The target is a polymerase nucleotidyl transferase domain-containing protein, or possibly one domain of it, and the binder is a nanobody.

Target sequence: MNKKTTDVINRLATVIAKKYRPEKIILFGSYAYGKPDEESDIDLLIVKETNRPFFERLYEVRRIASDVRRGYPFEPVVMTPRELKERLKISDQFFEDVLTRGKVLYAR

Starting nanobody: QVQLQESGGGLVQAGGSLRLSCAGSGRTSGISDMAWFRQAPGKEREFVSSITFDSDYTVYRDSVKGRFTIARDNAANAVYLQMNSLKPEDTAVYYCAAQVRPDFLVYWGQGTQVTVSS

All structures and binding outcomes here come from computer models of the pair, not from measurements. Residues are numbered sequentially along each chain, without an antibody numbering scheme.

The starting design sits against a target helix carrying F54, F55, E56 and Y59. Binder residues D33, A35, F37, S50, A97, Q99 and V106 gather around target F55. CDR2 meets target R52, P53 and E56, CDR3 reaches M79, E83 and R87, and the framework touches Y59 and R69. Each trial changes the binder and is compared with the reference, the best design so far.

What does P102G do in CDR3, where the proline's backbone hydrogen-bonds to target R87?

Result: The variant is predicted to bind more tightly and becomes the reference. Glycine keeps the hydrogen bond, while binder F104 leaves target M79 and picks up F94. Without the proline ring, the loop may be freer to settle.

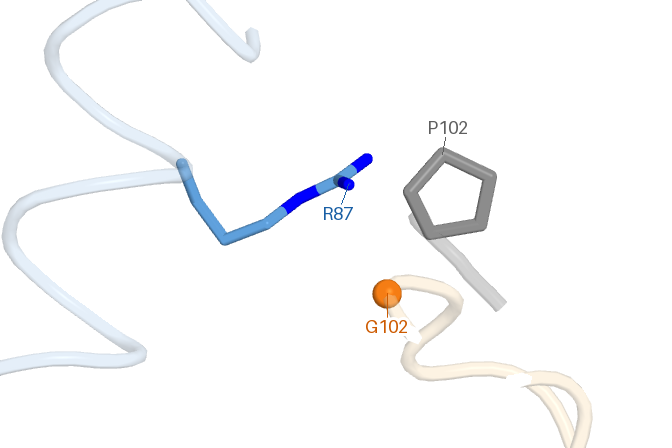
P102G beside target R87, with the old side chain in gray, the new one in orange and target residues in blue. Only one of the repeated predictions is pictured each time, with dashes for its possible hydrogen bonds; some don't hold up in repeat predictions, and the text doesn't count them.

What happens with V106F, at a CDR3 valine resting against target F54 and F55?

Result: Binding is far less likely, by the model, and valine stays. No reliable pose emerges, so any explanation is tentative, but there may be no room for another ring here.

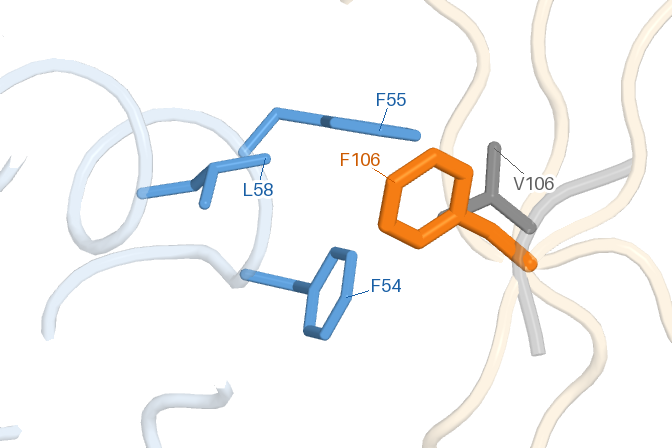
V106F with target F54, F55 and L58.

How does S50F fare in CDR2, where the serine lies against target F55?

Result: Predicted affinity decreases, so serine stays. The phenylalanine touches target P53, F55 and E56, and other contacts shift: binder V59 loses target E56, and binder F104 trades F94 for M79 and R87. The ring probably nudges the nanobody into a poorer fit.

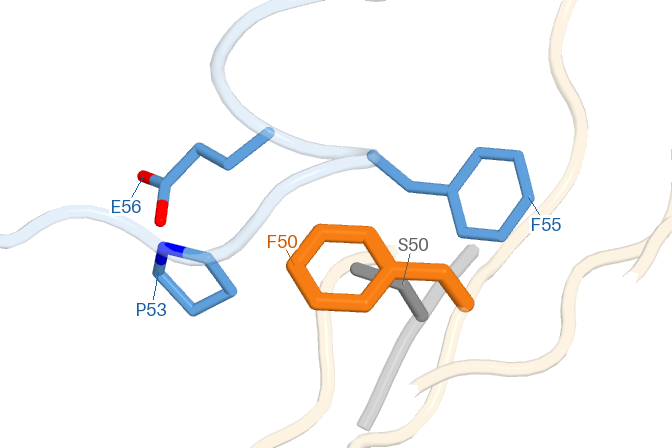
S50F with target P53, F55 and E56.

What about G102N, at the glycine whose backbone bonds to target R87?

Result: The modelled interaction is about the same, and glycine is retained. Asparagine makes the same backbone bond, which suggests that the earlier gain came from removing proline more than from glycine itself.

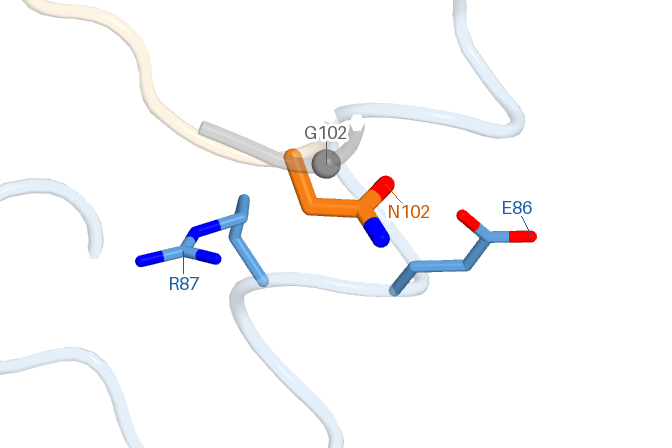
G102N with target E86 and R87.

Does D103S matter, at a CDR3 aspartate with no steady target contact?

Result: Predicted affinity is essentially unchanged, and the reference keeps aspartate. Serine finds no lasting partner either.

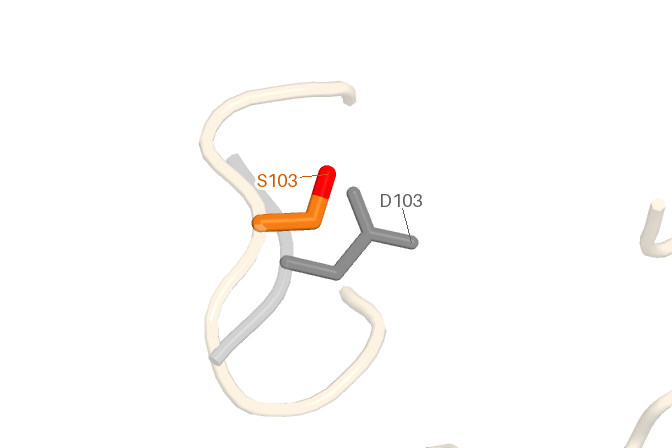
D103S, with no target residue near enough to be drawn.

What comes of F104H, where the CDR3 phenylalanine now leans on target F94 and F95?

Result: Predicted affinity increases, and H104 is carried forward. Histidine keeps those contacts and adds target V77, although binder E44 stops packing against target R69. A smaller, more polar ring may fit this patch more comfortably.

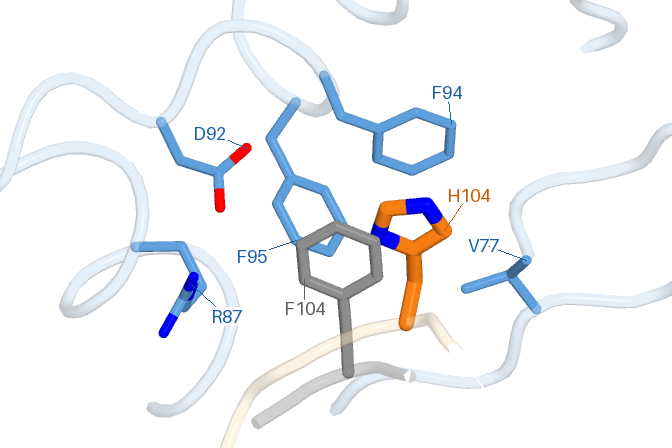
F104H with target V77, R87, D92, F94 and F95.

How does Y57R play out, at a CDR2 tyrosine lying against target P53?

Result: The variant is predicted to bind more weakly and is set aside. Arginine still touches P53 and forms a salt bridge with target E56, but its positive charge comes close to target R52. That repulsion, perhaps with the loss of the flat ring, seems to outweigh the bridge.

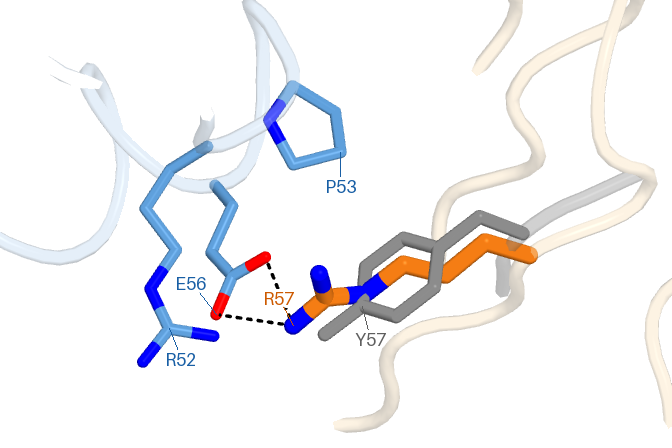
Y57R with target R52, P53 and E56.

What does D33Y do in CDR1, where the aspartate contacts target F55?

Result: Predicted affinity is far lower, and aspartate stays. The model cannot place this variant with confidence. Tyrosine adds bulk and removes a charge, and either could be responsible.

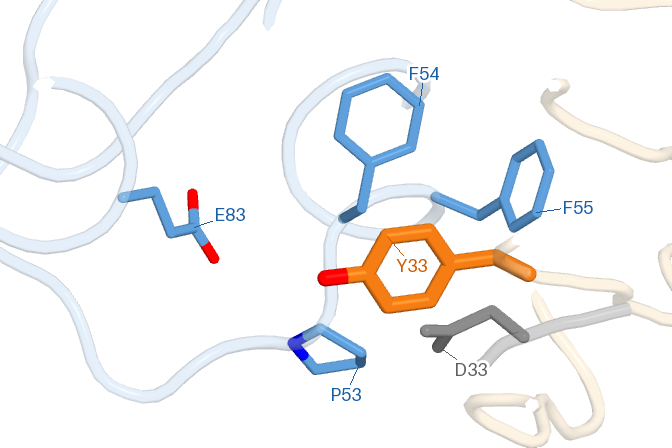
D33Y with target P53, F54, F55 and E83.

And D33L, at the same aspartate beside target F55?

Result: This variant is also much less likely to bind, by the model, and is dropped. Again there is no dependable pose. Leucine is much closer to aspartate in size, hinting that the acidic group matters despite its aromatic neighbour.

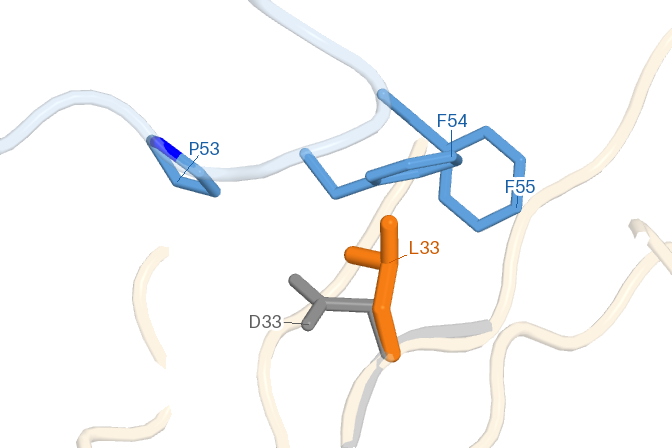
D33L laid onto the earlier design's pose, with target P53, F54 and F55.

What is the effect of V106S, at the valine against target F54 and F55?

Result: The modelled interaction gets weaker, so valine remains. Serine only grazes the two rings, and renewed packing between binder E44 and target R69 does not compensate. Valine's compact hydrophobic side chain probably fills a space that serine leaves open.

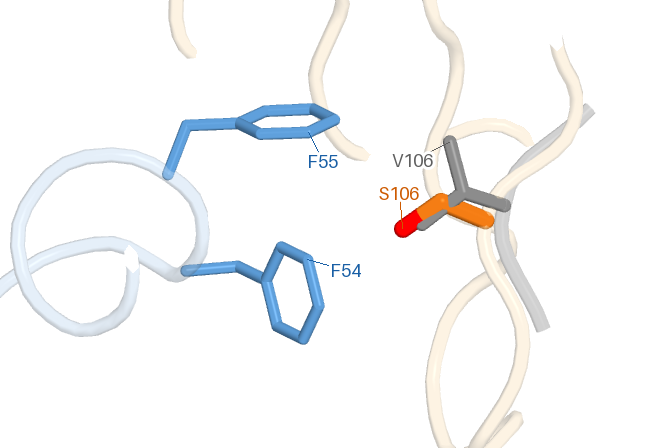
V106S with target F54 and F55.

How does D33E compare with the aspartate touching target F55?

Result: The design is predicted to bind more tightly and becomes the reference. Glutamate packs against target P53, F54 and F55 and hydrogen-bonds to the backbone of F54 and F55, while binder E44 regains its packing on target R69. The extra methylene likely brings the carboxylate within reach of backbone NH groups at the start of the helix, a natural site for a negative charge. Neither tyrosine nor leucine offers that chemistry.

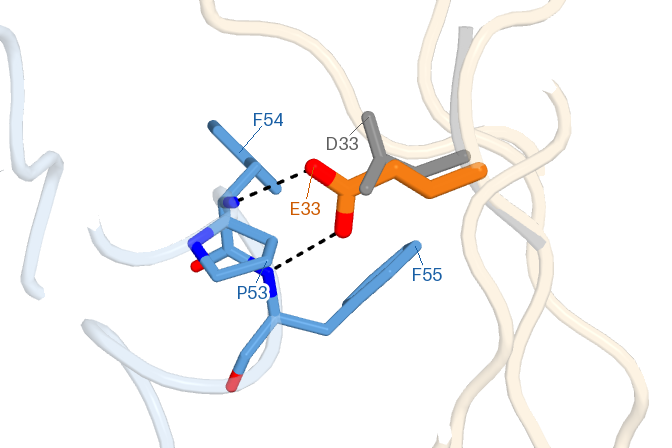
D33E with target P53, F54 and F55.

What follows from S50P, at the serine next to target F55?

Result: Predicted affinity decreases sharply, and serine is kept. Proline hardly reaches F55. Binder Y57 loses a hydrogen bond to target E56, and binder E44 and R61 lose their packing on target R69 and Y59, respectively. Such scattered losses suggest that proline distorts the strand supporting this face.

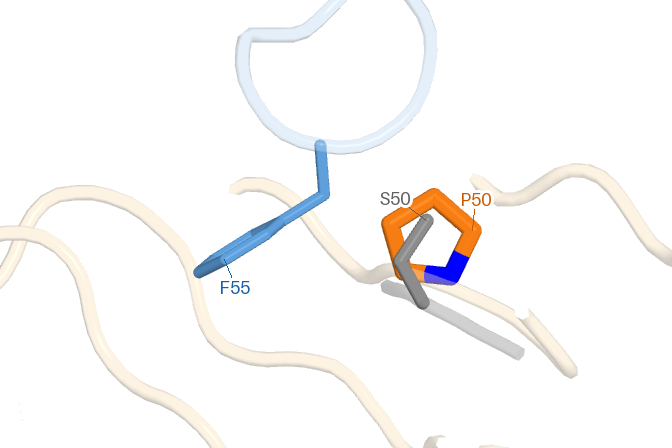
S50P with target F55.

What does D103S do in the current reference, where the aspartate brushes target F54 and R87?

Result: This time predicted affinity is higher, and S103 is adopted. Serine only skims target F54, M79 and R87, and binder E44's packing on target R69 is lost, so the contacts do not explain the gain. The same substitution was neutral before F104H and D33E, so its value appears to depend on its surroundings.

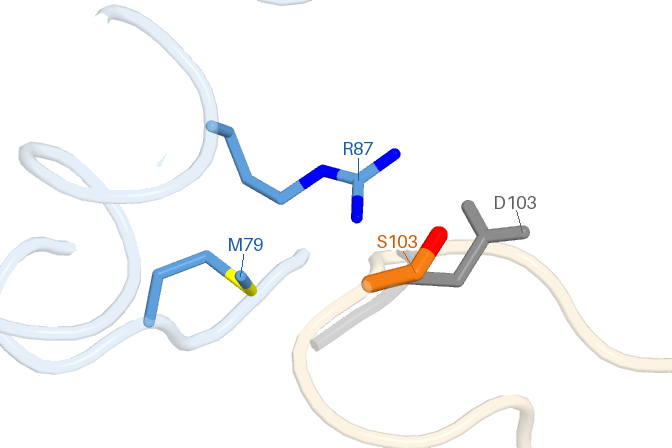
D103S with target M79 and R87.

What happens with H104W, where the histidine sits against target F94 and F95?

Result: The modelled interaction weakens, and histidine stays. Tryptophan holds both contacts and adds target D92, and binder G102 regains a backbone bond to target R87 that had lapsed. Even so, the smallest of the rings tried here does best, which may reflect limited room.

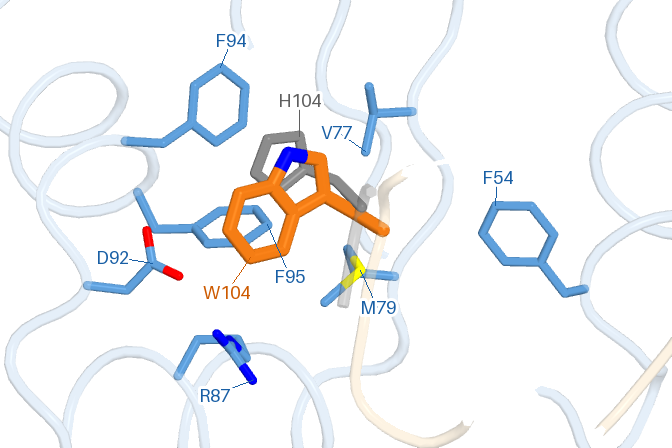
H104W with target F54, V77, M79, R87, D92, F94 and F95.

How does V106H fare, at the valine that meets target F54 and F55?

Result: The variant is predicted to bind far more weakly, so valine is retained. Histidine touches the same residues, so the contacts alone give no reason. Taken with phenylalanine and serine, it suggests that rings are too bulky here and a small polar group packs too little.

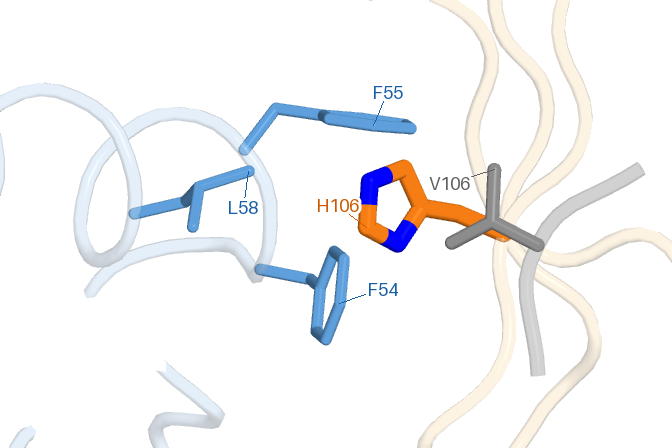
V106H with target F54, F55 and L58.

What does S103N change, at the serine lightly touching target F54, M79 and R87?

Result: Predicted affinity is lower, and serine stays. Asparagine grazes F54 and R87 but not M79, and binder D62 loses a backbone hydrogen bond with target Y59. A smaller side chain may suit the loop in this setting, though such faint contacts are thin evidence.

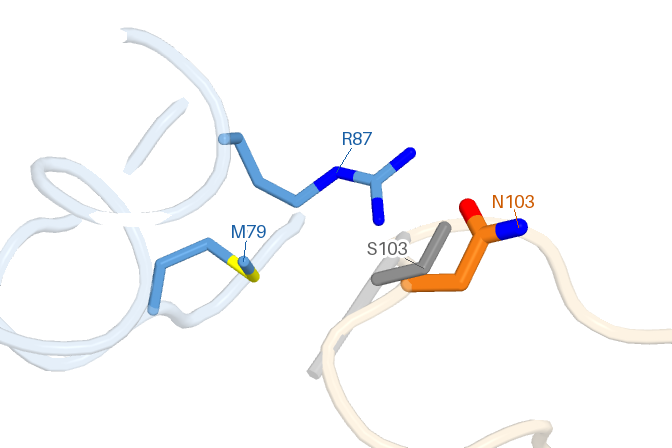
S103N with target M79 and R87.

The best design overall carries D33E/P102G/D103S/F104H. Its predicted affinity is far higher than that of the starting nanobody, and its interface is modelled with confidence.

Final nanobody: QVQLQESGGGLVQAGGSLRLSCAGSGRTSGISEMAWFRQAPGKEREFVSSITFDSDYTVYRDSVKGRFTIARDNAANAVYLQMNSLKPEDTAVYYCAAQVRGSHLVYWGQGTQVTVSS

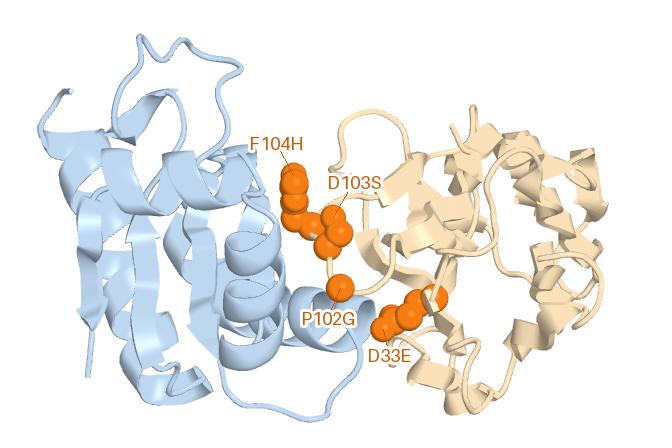
The whole final complex, with the target in pale blue, the binder in pale orange and side chains that differ from the start as orange spheres.

The predictions favor a binder that fits closely around target F54 and F55. Binder A35, F37, S50, A97, Q99 and V106 line that site, and glutamate at binder position 33 bonds to the helix backbone. Position 106 does best with a compact hydrophobic side chain and position 50 with a small serine. Binder Y57 covers target P53 and hydrogen-bonds to R52 and E56, while framework contacts with target Y59 and R69 extend the interface. In CDR3, the models prefer glycine or asparagine at 102, serine at 103 once the other substitutions are in place, and a modest ring, histidine, at 104 against target F94 and F95.

The predictions disfavor rings at binder positions 50 and 106, serine at 106, proline at 50 or 102, tyrosine or leucine at 33, asparagine at 103, tryptophan at 104, and a positive charge near target R52. Added contacts help the modelled interaction only when the side chain's size and chemistry also suit the site.